Mutations in a nanobody designed against an HTH tetR-type protein

The target is an HTH tetR-type domain-containing protein from Enterobacterales.

Target sequence: MGLSELLTTAGVPKGSFYHYFRSKEAFGEAMLQRYFEHYDVEMQALFADNNSDARHQLLSYYAQAISYHCRSECHNSCLAVKLSAEVSDLSEPMRHALEIGSAQVIGRLQNAIERGIAEGSLAVAMSPATTAETLYALWLGASLRAKIRRSVAPLTSALESIELLLRPPQP

Starting nanobody, numbered sequentially: EVQLVESGGGLVQPGRSLTLSCAASGSISSDSLMGWYRQAPGKQRELVAAIRGGSGAYADSVKGRFTISRDNAKNSIYLQMNSLRPEDTALYYCARSEYVLHGDKYWGQGTQVTVSS

Backbone model:
């Protein structure tokens, strides 16, 4: 990934880069930190206790991601997917930012699963921690497949799997 | 085009309160994600509060001081800002997301909040 592509992704003019950042790696780290900070606030808003239970909120989280891909003919992907393959081996600061940010997202998924169990809106066969890790990994892989295939089919299959993992409560 | 118009900014002393308003063109679904962002000079734009349905979420820097709310009948969201600090000085933007956690945002022009003695 070139500097120009990184700046375009973050919406930062090239002149501003050298004013605020000593290296491409420092800029990339700051960009990812801000991205995950925003993502966390938005996840809080999505999973806030409101008119729907945790199972619905979790499924809606993934269903909206599919709708986003459909609108873009599968050209769009989240920043984490775009950057993970390119930067994890080449930039330790950016790898670290991805590690911290992804752990934060997984933690939010785990909290939603635990709330769903406690309120009786879902059941899981694995621990909440393992389930959250599995959802994250599954969706990341499905997103890469969808991008490669230019098709939402891997994402719809992943959602079907997620529905099985997040079982509705049964008497 | 989606249009968002912010208002209510101004100059206030530290410790005081201010309410920002954002009016949107067209109706706002209770399931759409709306938010308030701010950008101080020389800093990246940061999300300070977001709302979906009736529940708000907040950045750590403003928790307990700021409250986001929505009035669907008026196609508006609000940001009540209490206990203002000089660090809250920024251009405040209303934003609407087409998809939660994804997609482009529709932005207003911003309203300036300045907190100084």
């Amino acid at each position: 990934m070139g500097l120009s592509e990184l700046l375009t992704t973050a919406g930062v003019p090239k002149g501003s880069f050298y004013h605020y950042f000593r290296s491409k790696e420092a800029f990339g780290e700051a960009m990812l930190q801000r991205y995950f900070e925003h993502y966390d606030v938005e996840m809080q808003a999505l999973f806030a206790d409101n008119n729907s239970d945790a199972r619905h909120q979790l499924l809606s989280y993934y269903a909206q991601a599919i709708s986003y891909h459909c609108r873009s003919e599968c050209h769009n992907s989240c920043l984490a997917v775009k950057l993970s393959a390119e930067v994890s081996d080449l930039s330790e600061p950016m790898r670290h930012a991805l590690e911290i940010g992804s752990a934060q997202v997984i933690g939010r998924l785990q909290n939603a699963i635990e709330r769903g169990i406690a309120e009786g809106s879902l059941a899981v066969a694995m621990s909440p921690a393992t389930t959250a890790e599995t959802l994250y990994a599954l969706w990341l892989g499905a997103s890469l497949r969808a991008k490669i295939r230019r098709s939402v089919a891997p994402l719809t299959s992943a959602l079907e799997s997620i529905e099985l993992l997040l079982r509705p409560p049964q008497p | 085009e989606v249009q968002l118009v912010e208002s209510g900014g101004g100059l206030v002393q530290p410790g005081r309160s201010l309410t920002l308003s954002c009016a949107a063109s067209g109706s706002i679904s209770s399931d759409s994600l709306m938010g308030w962002y701010r950008q101080a000079p020389g800093k990246q734009r940061e999300l300070v509060a977001a709302i979906r349905g009736g529940s708000g979420a907040y950045a750590d820097s403003v928790k307990g001081r700021f409250t986001i709310s929505r009035d669907n009948a008026k196609n508006s969201i609000y940001l009540q800002m209490n206990s203002l600090r000089p660090e809250d000085t920024a251009l405040y933007y209303c934003a609407r997301s087409e998809y939660v956690l994804h997609g482009d945002k529709y932005w207003g022009q911003g309203t300036q909040v300045t907190v100084s003695s």

Every structure and effect on binding described here comes from computation rather than experiment.

The first candidate carries L101I and K105S in CDR3, and computed binding goes down steeply. The binder's Leu101 lies against target Tyr39, Glu42, Met43 and Tyr61 and hydrogen-bonds through its backbone to Glu42, with which the binder's Lys105 forms a salt bridge. Serine cannot replace that charge, and isoleucine branches closer to the backbone than leucine. Either could matter, but the candidate cannot be placed reliably on the target.

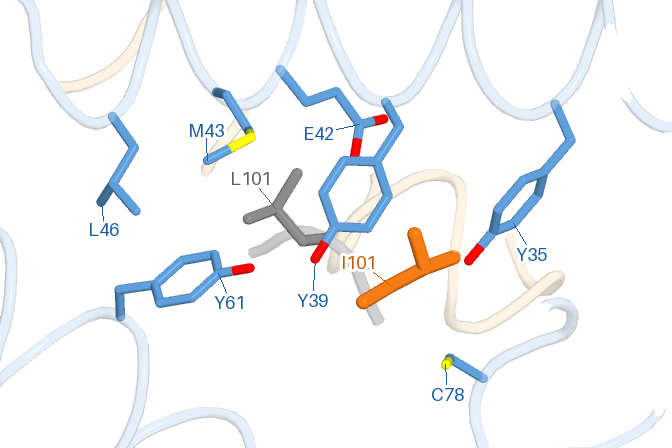
L101I overlaid on the earlier pose near target Tyr39, Glu42 and Tyr61, with the old side chain gray, the new one orange and target residues blue. Only one of the repeated predictions is pictured each time, with dashes for its possible hydrogen bonds; the text follows the consensus of the predictions, so the two can differ.

Y99M, V100I and H102I, also in CDR3, together score below the starting design. Met99 keeps target Tyr68 but exchanges Ser67 and Arg71 for Gln64 and Ala65. Ile100 reaches toward target Tyr39 and Met43, giving up a backbone hydrogen bond to Gln64, while Ile102 gains one to Tyr68. The new contacts apparently do not repay those lost.

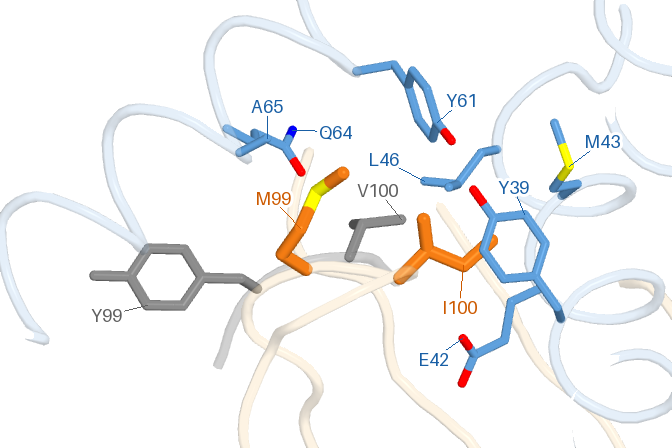
Y99M and V100I among target Tyr39, Met43, Leu46, Gln64 and Ala65.

Combining R52T and S55T in CDR2 with D104R in CDR3 is predicted to be severely damaging. Of the original residues, only Arg52 makes a substantial contact, with target Leu46. Threonine may be too short to keep it, but without a dependable model of the complex the cause remains open.

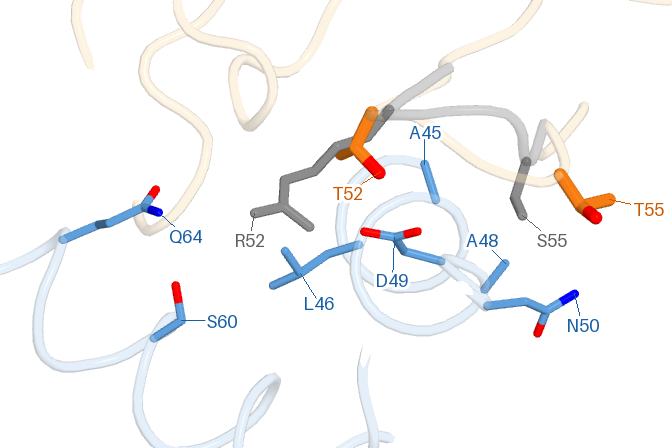
R52T and S55T near target Leu46, Ala48, Asp49 and Asn50.

With the CDR3 mutations V100Y, G103V and K105R, computed binding drops sharply. Val100 rests on target Leu46 and Gln64, with a backbone hydrogen bond to the latter, whereas Tyr100 contacts only Ala65. Arg105 preserves the salt bridge to target Glu42, and Val103 has no lasting partner. The bulky ring at position 100 is a plausible cause, though it is not tested alone.

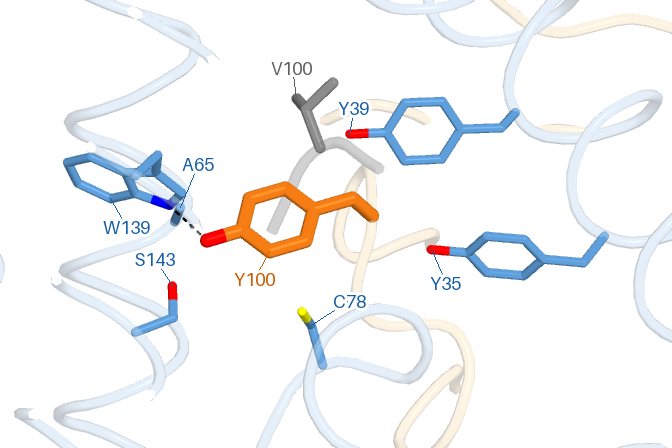
V100Y near target Tyr35, Tyr39 and Ala65, with the old binder overlaid on the new pose.

A50F and A57F in CDR2, with Y99L in CDR3, are expected to hurt greatly. Ala50 grazes target Val41 and Ala45, and Ala57 sits against the same helical surface, which may leave little room for phenyl rings. Leucine also removes the ring that meets target Ser67, Tyr68 and Arg71. No trustworthy pose emerges to distinguish these explanations.

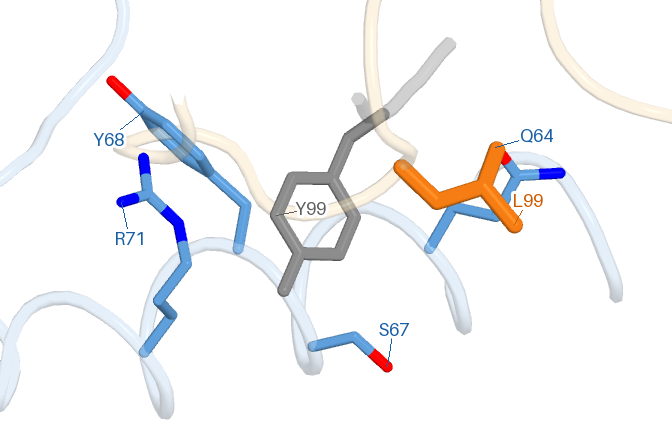
Y99L overlaid on the earlier pose beside target Gln64, Ser67, Tyr68 and Arg71.

A candidate with D31L in CDR1 and Y99D and H102F in CDR3 scores below the starting design. Position 31 has no steady target contact before or after. Asp99 trades the tyrosine's packing for a salt bridge to target Arg71. Phe102 keeps the histidine's contacts with target Ala65 and Tyr68, adding Tyr39 and a backbone hydrogen bond to Tyr68. These reasonable contacts do not clearly explain the decline.

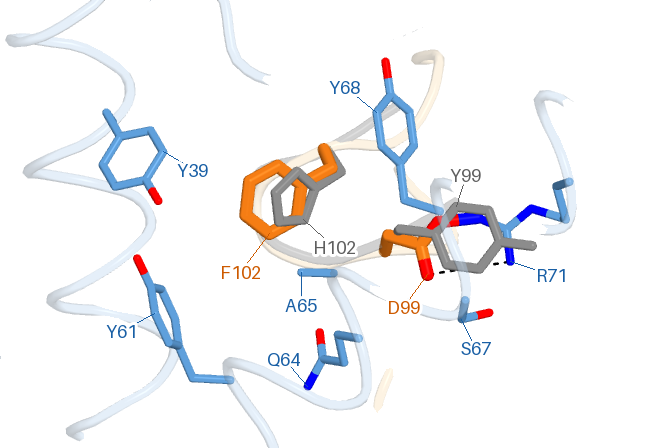
H102F and Y99D with target Tyr39, Ala65, Tyr68 and Arg71.

A57Q and A59I in CDR2, joined by Y99T, are predicted to be damaging. Gln57 loses the alanine's contact with target Val41, Ile59 only skims the surface, and Thr99 leaves target Ser67 and Arg71 for Gln64 and Ala65. The nanobody shifts, and its framework gives up contacts with target Arg34 and His38, which may outweigh the gains elsewhere.

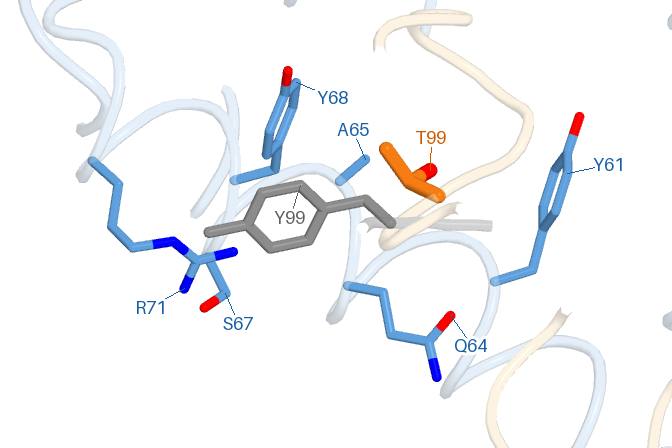
Y99T beside target Gln64, Ala65, Ser67, Tyr68 and Arg71.

Pairing A50L with L101K sends computed binding far down, so the starting design remains the best design so far. Lysine brings a charge to the largely nonpolar site that Leu101 occupies among target Tyr39, Met43 and Tyr61, and Leu50 may crowd target Val41 and Ala45. Both are inferences from the old contacts, since the new complex is uncertain.

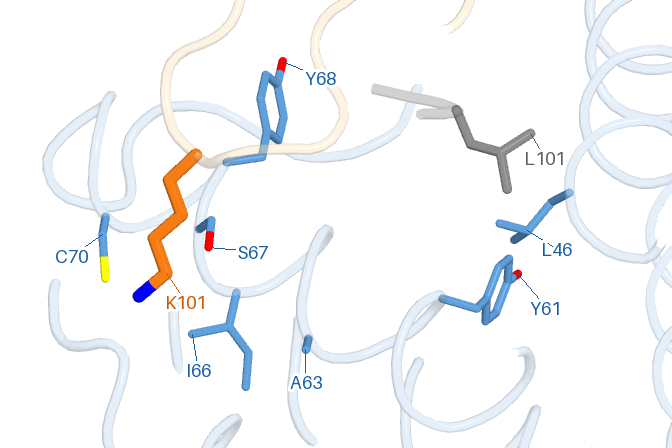
L101K overlaid on the earlier pose, with target Leu46, Tyr61 and Tyr68.

A57G, L101P and H102F together are predicted to be advantageous, and this candidate becomes the best design so far. Pro101 stays against target Tyr39 and Glu42, though it lacks the leucine's backbone hydrogen bond. Phe102 meets target Tyr35 and Tyr39 and bonds through its backbone to Tyr68. Gly57 touches the target only lightly, while neighboring Tyr58 gains a backbone hydrogen bond to target Gln44. Proline may steady CDR3 and glycine may let CDR2 settle, but the credit cannot be divided.

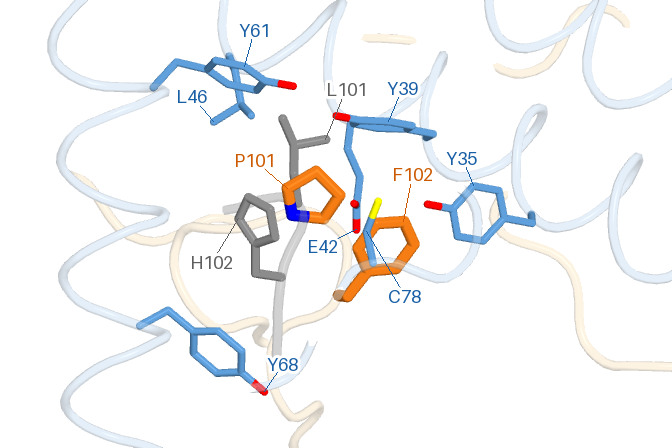
L101P and H102F among target Tyr35, Tyr39, Glu42 and Tyr68.

On this new background, G57H, Y99K and D104L are expected to hurt badly. Histidine adds bulk beside target Val41, Gln44 and Ala45. Lysine replaces a tyrosine now lying on target Gln64 and could be repelled by nearby Arg71, while Leu104 removes a charge at the interface edge near target Tyr68. The candidate has no reliable pose in which to check these ideas.

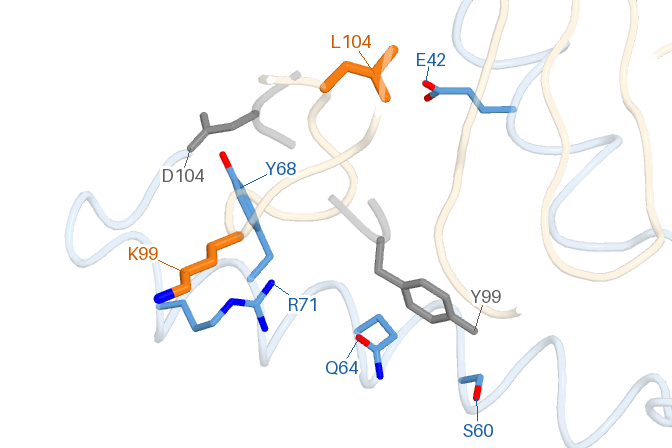
Y99K and D104L overlaid on the earlier pose near target Gln64, Tyr68 and Arg71.

L33R, Y58Q and G103Y, one in each CDR, score far below the best design so far. Leu33 lies against target Glu42, the Tyr58 backbone bonds to target Gln44, and Gly103 brushes target Tyr68. Arginine might seem a good partner for the glutamate, but no convincing complex is predicted, and the old contacts do not single out a cause.

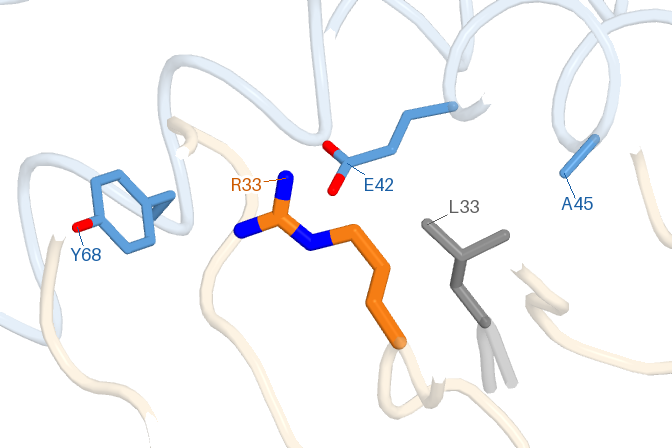
L33R with target Glu42, Ala45 and Tyr68.

With Y99D and V100A, computed binding goes up, and both mutations are carried forward. In place of the tyrosine's contact with target Gln64, Asp99 hydrogen-bonds to Ser67, rests against Tyr68 and forms a salt bridge with Arg71, a good chemical match for a short carboxylate. Ala100 gives up the valine's packing on target Gln64, Ala65 and Tyr68, while the binder's Ser97 gains a hydrogen bond to target Glu42 and Phe102 moves from target Tyr35 to Tyr61. Y99D also appears in an earlier, lower-scoring candidate, so its value may depend on neighbors such as Ala100 and Pro101.

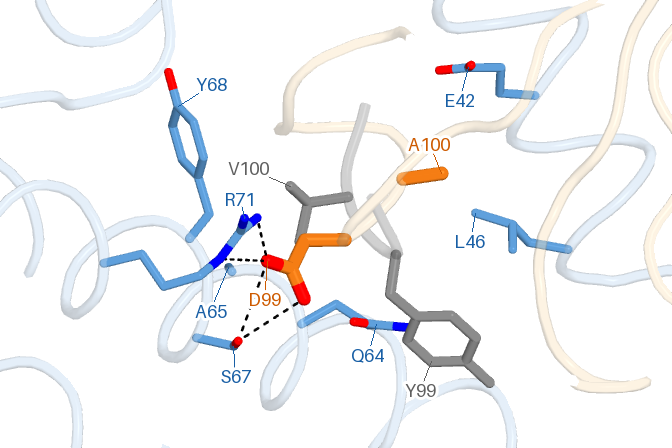
Y99D and V100A near target Gln64, Ser67, Tyr68 and Arg71.

The CDR2 pair G54T and G56I is predicted to be damaging. Both glycines make only glancing contact. Thr54 adds a hydrogen bond to Asn50 in a target loop, and Ile56 remains at the fringe near target Gln44 and Ala45. The contacts do not account for the loss, although position 54 may need the flexibility of glycine.

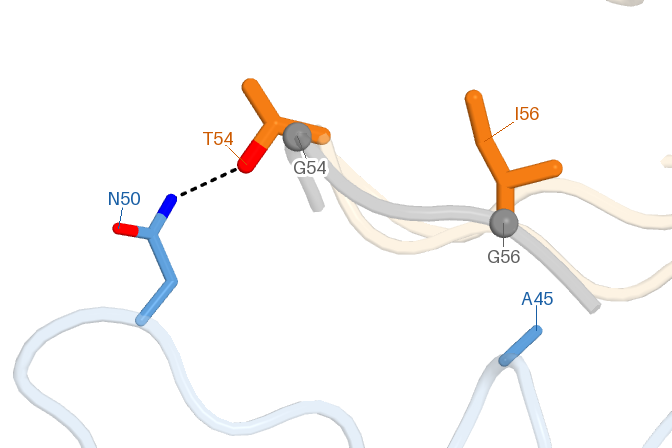
G54T and G56I beside target Ala45 and Asn50.

S55G, G56I and D99N score above the best design so far and are kept. Asn99 loses the salt bridge to target Arg71, but its amide, both donor and acceptor, hydrogen-bonds to Gln64 as well as Ser67. Gly55 and Ile56 stay peripheral, and Ile56 is evidently acceptable in this company. Elsewhere, the binder's Leu33 gains target Leu46, and its framework Gln44 meets target Arg34 and bonds to the backbone of Ala30. The benefit may therefore be spread across the interface.

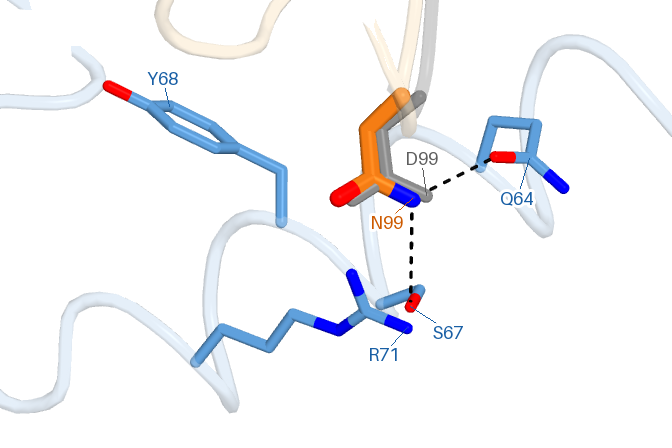
D99N with target Gln64, Ser67, Tyr68 and Arg71.

P101V with F102R is expected to hurt. By now Pro101 nestles against target Tyr39, Glu42, Leu46 and Tyr61, and Phe102 against Tyr61, Gln64, Ala65 and Tyr68. Val101 makes only faint contact, Arg102 offers just a backbone hydrogen bond to target Tyr68, and the binder's Asn99 loses its hydrogen bonds. This suggests that the original pair both covers a nonpolar surface and holds the loop in position.

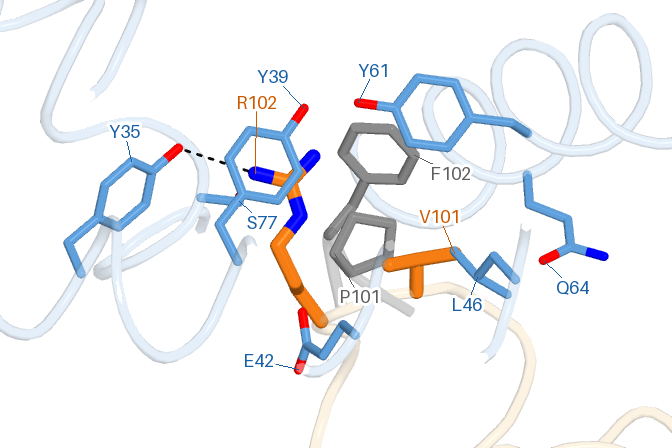
F102R and P101V among target Tyr39, Glu42, Leu46, Tyr61 and Gln64.

The best design overall carries S55G, G56I, A57G, Y99N, V100A, L101P and H102F. Its computed binding is far above that of the starting design, and its interface is modelled with confidence.

Final sequence: EVQLVESGGGLVQPGRSLTLSCAASGSISSDSLMGWYRQAPGKQRELVAAIRGGGIGYADSVKGRFTISRDNAKNSIYLQMNSLRPEDTALYYCARSENAPFGDKYWGQGTQVTVSS

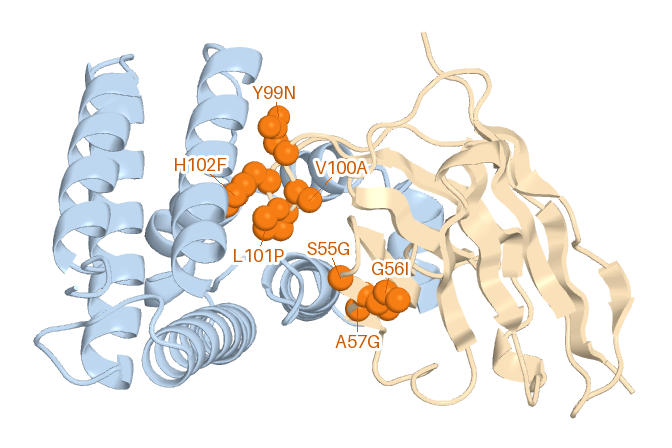
The final complex, with the target pale blue, the binder pale orange and side chains that differ from the start as orange spheres.

Against this target, the predictions favor a CDR3 that fits closely onto the helices bearing Tyr39 and Tyr68. Proline at binder position 101 and phenylalanine at 102 cover the tyrosine-rich surface. Beside a small residue at 100, position 99 does best with a short polar side chain that bonds to target Ser67 and, as asparagine, to Gln64. The binder's Glu98 and Lys105 supply opposite charges for target Arg71 and Glu42. Its Leu33 and Arg52 lean on target Leu46, its Tyr58 backbone bonds to target Gln44, and its framework Tyr37 and Gln44 through Leu47 hold the helix around target Arg34 and His38.

The predictions disfavor combinations that put larger residues at binder positions 50 or 57, an aromatic ring at 100, or a positive charge at 99, 101 or 102. Since every candidate changes several residues, these are preferences among combinations, and an added hydrogen bond or salt bridge does not by itself ensure higher computed binding.